The site on this ribonuclease P protein component, from a candidate division KSB1 bacterium, posed a mixed chemical problem. Its largely helical surface set greasy side chains among amides, hydroxyls and charges of both signs, so an antibody had to cover the nonpolar patches without stranding the polar groups beside them.

The target sequence, possibly one domain of the protein, was: MHSAKLYSLKAGERLRGRKEFDELFQKGKRLTGKFVVIYYLPNNKRKVGFTVSKHYRRAVDRNRIKRLLREVYRQNKTLFKGRFIFFAKYSKPLPQYSQILADVLTLGQQIENH

The starting antibody Fv, which served as the first template, was: VH: EVQLQQSGPVLVKPGASVKISCKASGYTFTSHDIHWVRQSNGKSLEWIGRINPESGETSYKHNFKDKASLTVDKSSSTAYMELHSLTSEDSAVYYCARQHLTYWGQGTTLTVSS VL: QAVVTQESALTTSPGETVTLTCRSSTGAAADGQTFNWVQEKPDHLFTGLIAGSVVRTPGVPARFSGSLIGDKAALTITGAQTEDEAIYFCALQHDRRYVFGGGTKLTVL

In silico complex, binder last:
Amino acid sequence: MHSAKLYSLKAGERLRGRKEFDELFQKGKRLTGKFVVIYYLPNNKRKVGFTVSKHYRRAVDRNRIKRLLREVYRQNKTLFKGRFIFFAKYSKPLPQYSQILADVLTLGQQIENH
Amino acid sequence: EVQLQQSGPVLVKPGASVKISCKASGYTFTSHDIHWVRQSNGKSLEWIGRINPESGETSYKHNFKDKASLTVDKSSSTAYMELHSLTSEDSAVYYCARQHLTYWGQGTTLTVSS
Amino acid sequence: QAVVTQESALTTSPGETVTLTCRSSTGAAADGQTFNWVQEKPDHLFTGLIAGSVVRTPGVPARFSGSLIGDKAALTITGAQTEDEAIYFCALQHDRRYVFGGGTKLTVL
């Protein structure tokens, strides 16, 4: 049996539409890393959204960074219960997988501790 | 303080099965995968597999698919590894470790005596 | 199948800076790959030092740092202490799976 789908991001687990994103931006707790900012509210169900700075002008760059954010979340999903936005700050050169992961692990430890 | 406490040493004959326990404390058990690793000949480390304690989902290194079975008991915060059809080549020290290899159990020595 | 290679042994002195390296046959920069560093002390005492190539585990002394240098992962001990004498394993992590290096025996004289 191929188990890759067990960590996939289910459709019901995605934040949908501007209203859900805006609520988290406005009311969520904010944790800032070097490359990533996490906004969150506690919840029994998972909901997650991925977004990047508007300063990334090329769609290919924005799509790559969103894919890196999703993969890091997917590999570490157990750490993130509740409603989350993972936001990539503008960075030149583009952040690498390891840099995004380092921020997500560090910020995840902060969430778990308090 | 995070702790992983393993069951004691085991001496068995070839062909037997054994079940090794790993009791976790000091953190939210369902928030981190449990990994199993063995150390043979006092040096070499080999990854065996992992389990997601929230969902029960597992992955195994190919050569351990038929050798090891990983389970959890959420109510006792305990992970288990059952090893099947043991041979002298399975003699090693077996460890549980929390996701990202941050915290390790004390090890369980398995001796399979012909 | 990745192969992870480490120095077999290194010697340093108290107060010195020493760098242990780790190379994967798959390279260091691939997406979805990171490196972990683990310390083994006598009586099978394993402690995770570094996750995600650079993230120190809570409680690990600040003299330990992880980095990516060229095609290698590196563990640097800045101001080595006698209690740092141990075996240090590198582990390549991909898709929540691990491949371990052979370990580096660090002697502090």

All structures and binding effects described here, however plausible, were computed and not measured. Numbering runs sequentially along each chain. Antibody residues are marked heavy or light, and unmarked residues belong to the target. Each trial was compared with the template, meaning the best design up to that point.

Light R96G, in CDR-L3, was predicted to bind worse. The arginine had hydrogen-bonded to Tyr7 and lain against both Tyr7 and Gln75, whereas glycine hardly reached either. Light Asp95 also ended up near the like-charged Glu71. Losing a long polar side chain probably left this edge of the site poorly covered.

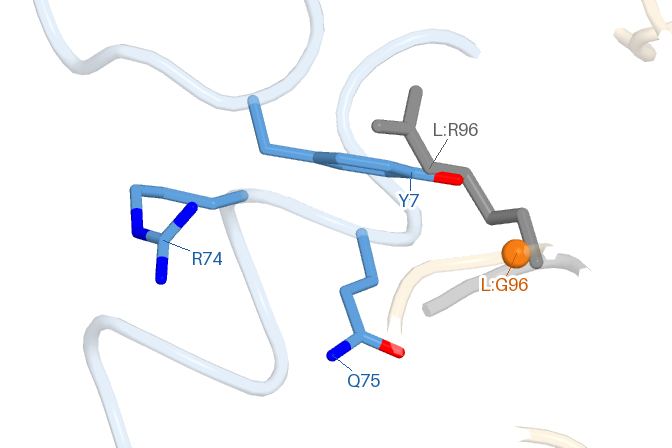
Light R96G is shown with Tyr7, Arg74 and Gln75, with the old side chain in gray, the new one in orange and target residues in blue. In every panel, a dashed line is a polar contact in that particular model; only those that persist from model to model count as bonds in the text.

With light T34R, in CDR-L1, predicted binding was far weaker. The threonine had rested on Tyr97 and Leu101, and the arginine variant could not be placed on the target with confidence. A long, charged side chain may have been too much for this nonpolar spot.

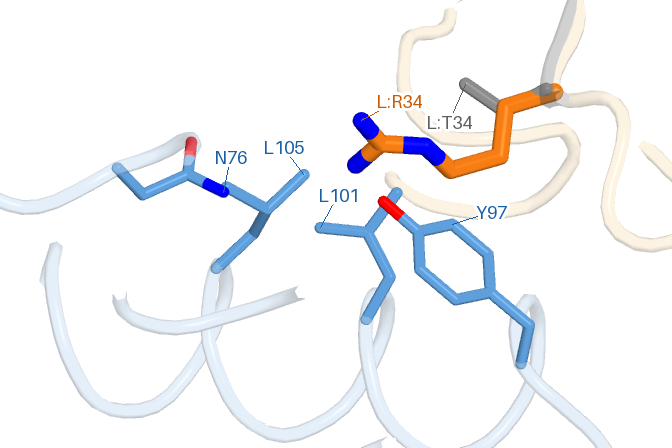
Light T34R, laid onto the earlier design's pose, is shown with Asn76, Tyr97, Leu101 and Leu105.

Heavy D33V and light R56S together made a poorer predicted binder. Heavy position 33, in CDR-H1, went from grazing Tyr7 and Thr78 to grazing only Thr78, while light position 56 stayed at the fringe of Gln109. Light Val55 gained packing against Leu105, but heavy Arg50 lost its hydrogen bond to Tyr7. The cost could not be assigned to either substitution.

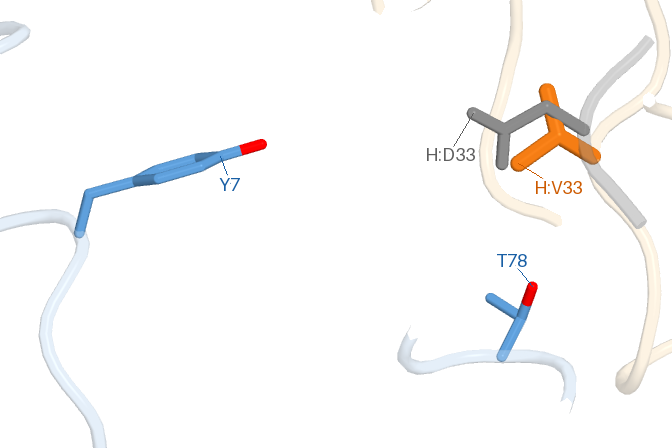
Heavy D33V is shown with Tyr7 and Thr78.

The pairing of heavy T30Q and light D31L was predicted to destabilize the complex severely. Heavy position 30 only brushed Thr78 before and after. In CDR-L1, leucine traded the aspartate's salt bridge with Arg64 for packing on Tyr97, which light Thr34 ceased to pack against. The lost charge pair was the likelier cause, although this trial did not isolate it.

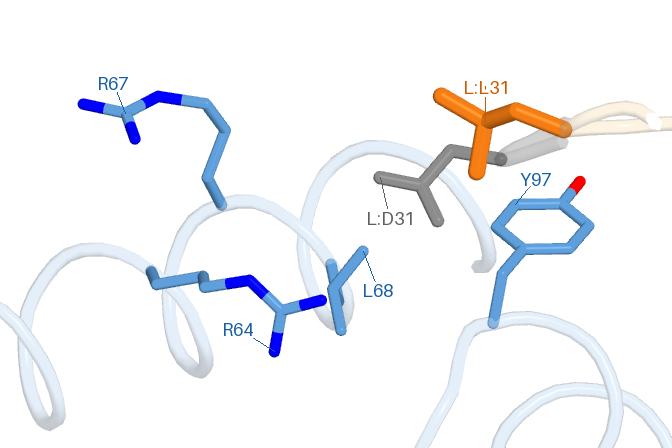
Light D31L is shown with Arg64, Arg67, Leu68 and Tyr97.

Light G52S, in CDR-L2, was predicted to bind much worse. The glycine had made only glancing contact with Ser98, Leu101 and Leu105, and the serine variant had no reliable pose. Perhaps there was no room for a side chain so near the helix, or the loop needed glycine's backbone freedom.

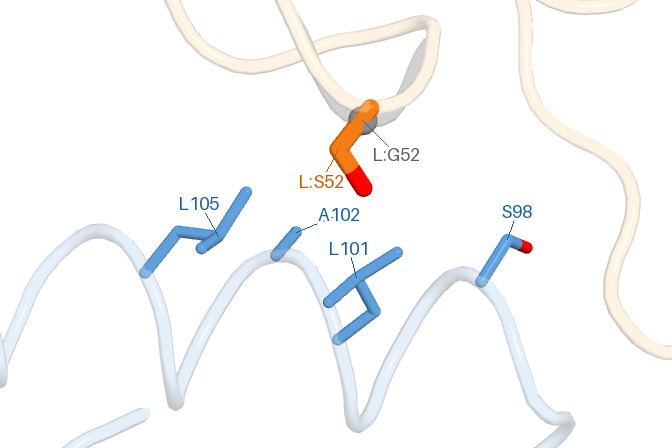
Light G52S is shown with Ser98, Leu101, Ala102 and Leu105.

Predicted binding was also far weaker with heavy H32S, in CDR-H1. The histidine had packed against Glu112 and hydrogen-bonded to it, while serine left the binding arrangement uncertain. Its side chain was plausibly too short to fill this position.

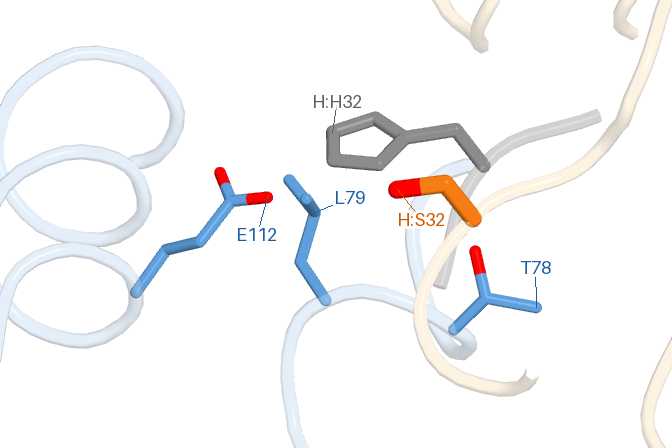
Heavy H32S is shown with Thr78, Leu79 and Glu112.

Heavy D33L was predicted to stabilize the complex and became the template. Leucine only skimmed Thr78, where aspartate had skimmed both Thr78 and Tyr7, and heavy Arg50 lost its hydrogen bond to Tyr7. These contacts did not explain the gain. Removing a charge from the interface may have helped, but the earlier valine had done that too, so leucine's shape or the accompanying light R56S presumably made the difference.

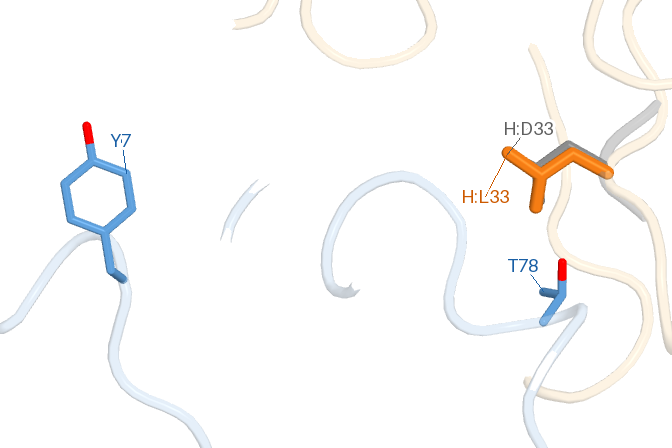
Heavy D33L is shown with Tyr7 and Thr78.

Light D95N left predicted binding about the same, and the template kept its aspartate. Both side chains hydrogen-bonded to Gln75, suggesting that on this template a short polar group served with or without a charge.

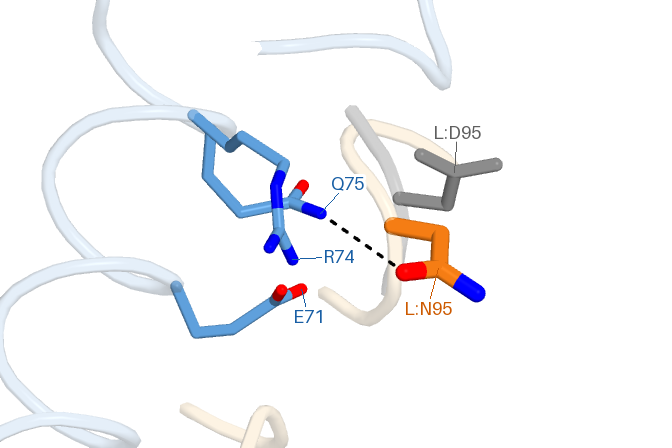
Light D95N is shown with Glu71, Arg74 and Gln75.

Heavy E57D with light V54T likewise made little predicted difference and was not carried forward. Heavy position 57, in CDR-H2, went from no steady contact to a faint one with Leu6, and light position 54 remained just within reach of Ala102. Elsewhere, heavy Gln99 gained a hydrogen bond to Thr78 and light Asp31 lost packing on Tyr97. Both substituted positions appeared peripheral enough to accept modest changes.

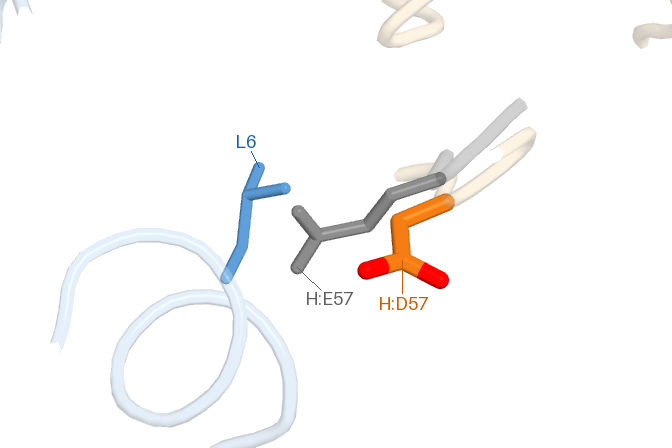
Heavy E57D is shown with Leu6.

Heavy H32R combined with light R96G gave a much poorer predicted binder. The new arginine kept the histidine's packing on Leu79 and formed a salt bridge with Glu112, and heavy Gln99 gained a hydrogen bond to Thr78. Glycine removed light Arg96 from the vicinity of the like-charged Arg74, but gave up its packing and hydrogen bond with Gln75. Since light R96G had been unfavorable alone, it probably contributed here.

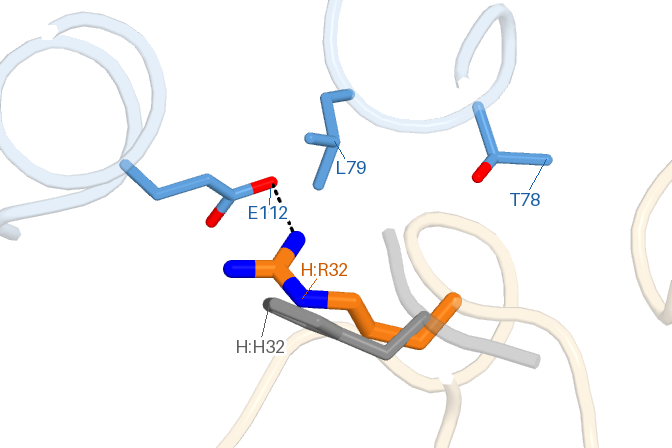
Heavy H32R is shown with Thr78, Leu79 and Glu112.

Heavy H32R combined with light T34S was predicted to bind far better, and both substitutions entered the template. This time the arginine lay against Leu79 without the histidine's contacts to Glu112. Serine barely met Leu101, where threonine had packed on it and on Tyr97. Heavy Leu33 now packed against Thr78, heavy Gln99 hydrogen-bonded to Thr78, and heavy His100 packed against Leu79, although light Asp95 and light Arg96 lost side-chain hydrogen bonds to Gln75.

The smaller light-chain residue may have let the heavy loops settle more closely around Thr78 and Leu79. Neither substitution was tested alone, however, and the contrasting results with heavy H32R showed how much its partner mattered.

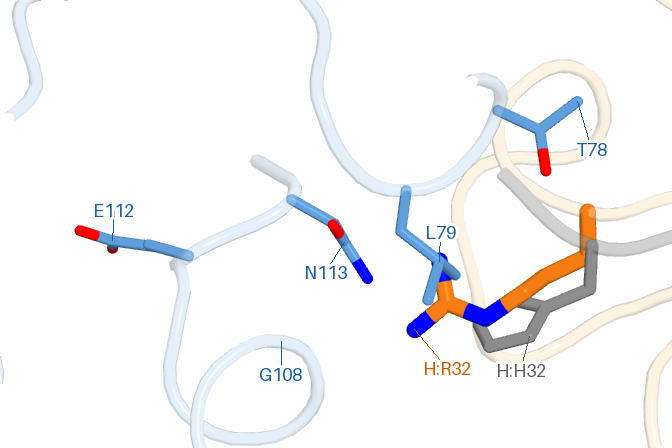
Heavy H32R is shown with Thr78, Leu79, Gly108, Glu112 and Asn113.

With heavy S31W and light G32E, predicted binding was weaker. Tryptophan added bulk but only brushed Thr78, Leu79 and Lys81. In CDR-L1, glutamate gave up the glycine's backbone hydrogen bond to Gln75, formed a salt bridge with Arg67 and packed against Tyr97 and the like-charged Glu71. Light Arg96 gained a hydrogen bond to Tyr7, but light Asp95 lost its salt bridge with Arg74 and its backbone bond to Gln75. Repulsion and a disturbed polar network may have outweighed the new contacts.

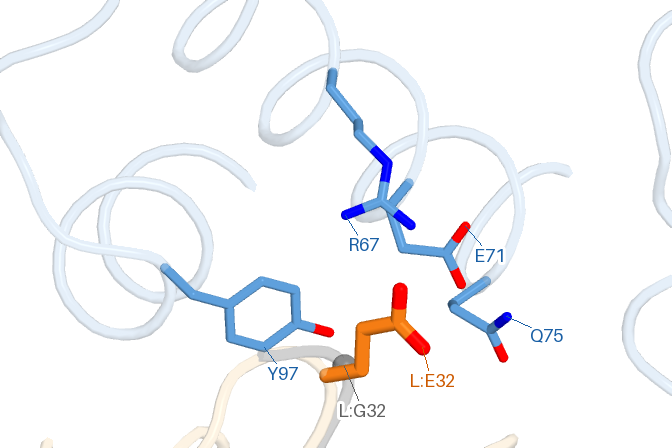
Light G32E is shown with Arg67, Glu71, Gln75 and Tyr97.

Heavy E54V and heavy E57Y, both in CDR-H2, were together predicted to destabilize the complex. Valine had no lasting contact in place of the glutamate's salt bridges with Arg46 and Lys81. Tyrosine packed on His2 and Leu6, improving on a faint touch of Leu6. Meanwhile, heavy Leu33 lost its packing on Thr78, and light Gly32 and light Asp95 lost their backbone bonds to Gln75. The added aromatic contact apparently could not cover these losses.

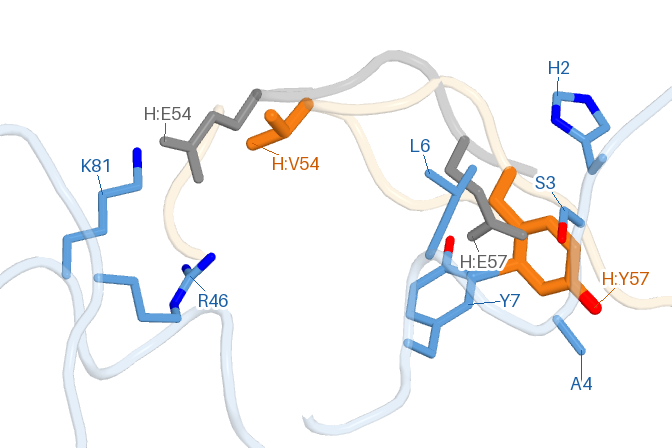
Heavy E57Y and heavy E54V are shown with His2, Leu6, Arg46 and Lys81.

Heavy Q99G, in CDR-H3, was a poorer predicted binder. Glycine could not replace the glutamine's hydrogen bond to Thr78, and heavy Leu33 also came away from that residue. Both light-chain backbone bonds to Gln75 disappeared, though light Asp95 gained a side-chain bond there. The glutamine thus seemed to help seat neighboring loops as well as make its own contact.

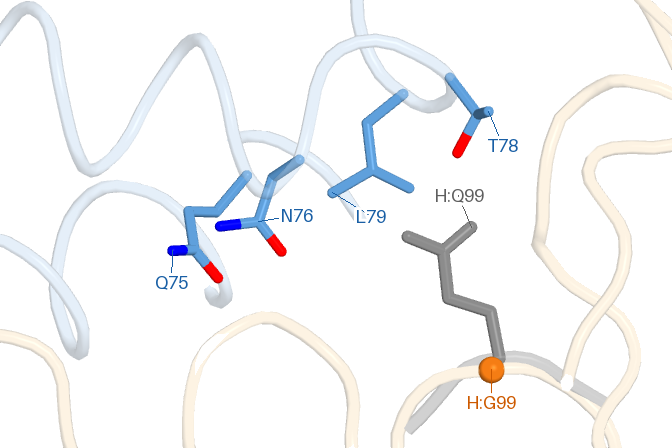
Heavy Q99G is shown with Gln75, Asn76, Thr78 and Leu79.

Light G32T with light D95E was predicted to bind worse. Threonine packed against Glu71 but lacked the glycine's backbone bond to Gln75. Glutamate kept the salt bridge with Arg74 and bonded to Gln75 through its side chain instead of its backbone, but its charge lay close to Glu71. Either change could have been responsible, though both replacements of light Gly32 had now cost the same backbone bond.

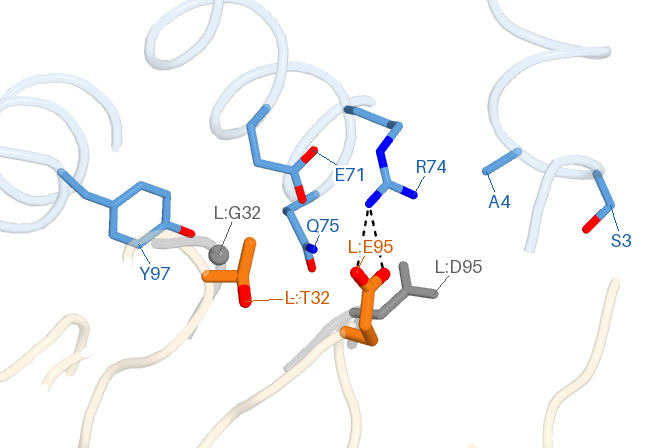
Light D95E and light G32T are shown with Glu71, Arg74, Gln75 and Tyr97.

Predicted binding was essentially unchanged by heavy S55T, which was not retained. Neither residue at this CDR-H2 position made steady contact with the target, so the extra methyl group probably had nothing to engage.

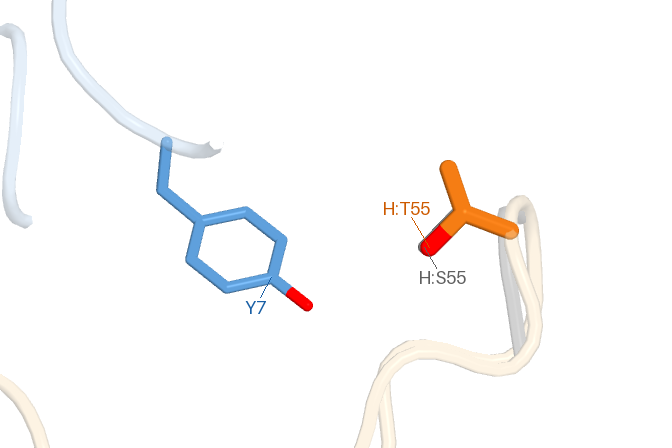
Heavy S55T is shown with Tyr7.

Light D31N weakened predicted binding. Asparagine lost the aspartate's salt bridge with Arg64 and kept only a slight touch on Tyr97. At Gln75, the backbone bonds from light Gly32 and light Asp95 gave way to side-chain bonds from light Asp95 and light Arg96. Because asparagine is nearly the same size as aspartate, the result pointed to the charge itself, consistent with the earlier leucine variant.

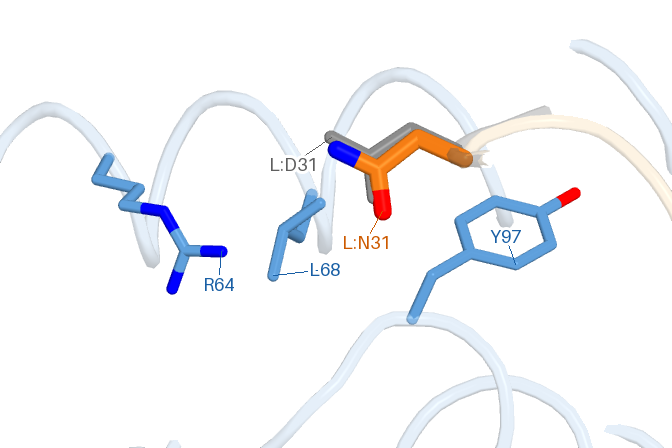
Light D31N is shown with Arg64, Leu68 and Tyr97.

The best design overall carried heavy H32R, heavy D33L and light T34S. It was predicted to bind far better than the starting antibody, and its interface was modelled with confidence.

Its sequence was: VH: EVQLQQSGPVLVKPGASVKISCKASGYTFTSRLIHWVRQSNGKSLEWIGRINPESGETSYKHNFKDKASLTVDKSSSTAYMELHSLTSEDSAVYYCARQHLTYWGQGTTLTVSS VL: QAVVTQESALTTSPGETVTLTCRSSTGAAADGQSFNWVQEKPDHLFTGLIAGSVVRTPGVPARFSGSLIGDKAALTITGAQTEDEAIYFCALQHDRRYVFGGGTKLTVL

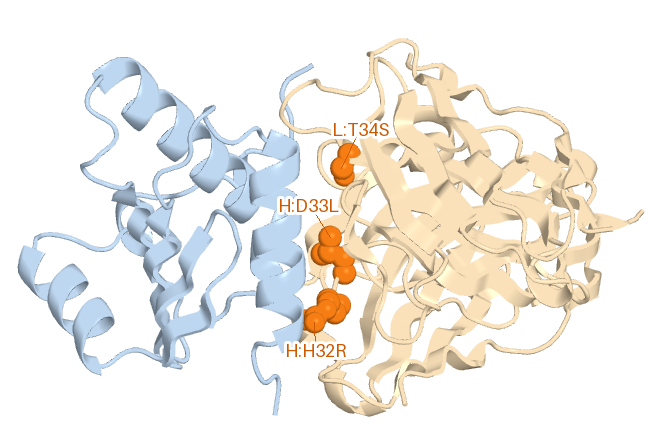
The whole final complex is shown with the target in pale blue, the antibody in pale orange and the side chains that differ from the start as orange spheres.

For this target, the predictions favored close packing around Thr78 and Leu79, flanked by matched charges. Heavy Leu33 supplied a nonpolar side chain and heavy Gln99 a hydrogen-bonding amide at Thr78. Heavy Arg32, favorable when paired with light Ser34, lay on Leu79. Heavy His100 bonded to Asn76 and covered Leu79 and Leu105, while the nonpolar light Val55 and light Pro58 rested along the helix from Ala102 to Gln109, although these last positions were never varied.

Around that center, the models favored an acid at light position 31 for Arg64 and, on less isolated evidence, at heavy position 54 for Arg46 and Lys81. Gln75 was best served by glycine at light position 32, a short polar residue at light position 95 and the long arginine at light position 96. The predictions argued against bulk at light position 34, even a small side chain at light position 52, added negative charge near Glu71, and cutting back heavy positions 32 and 99 or light position 96.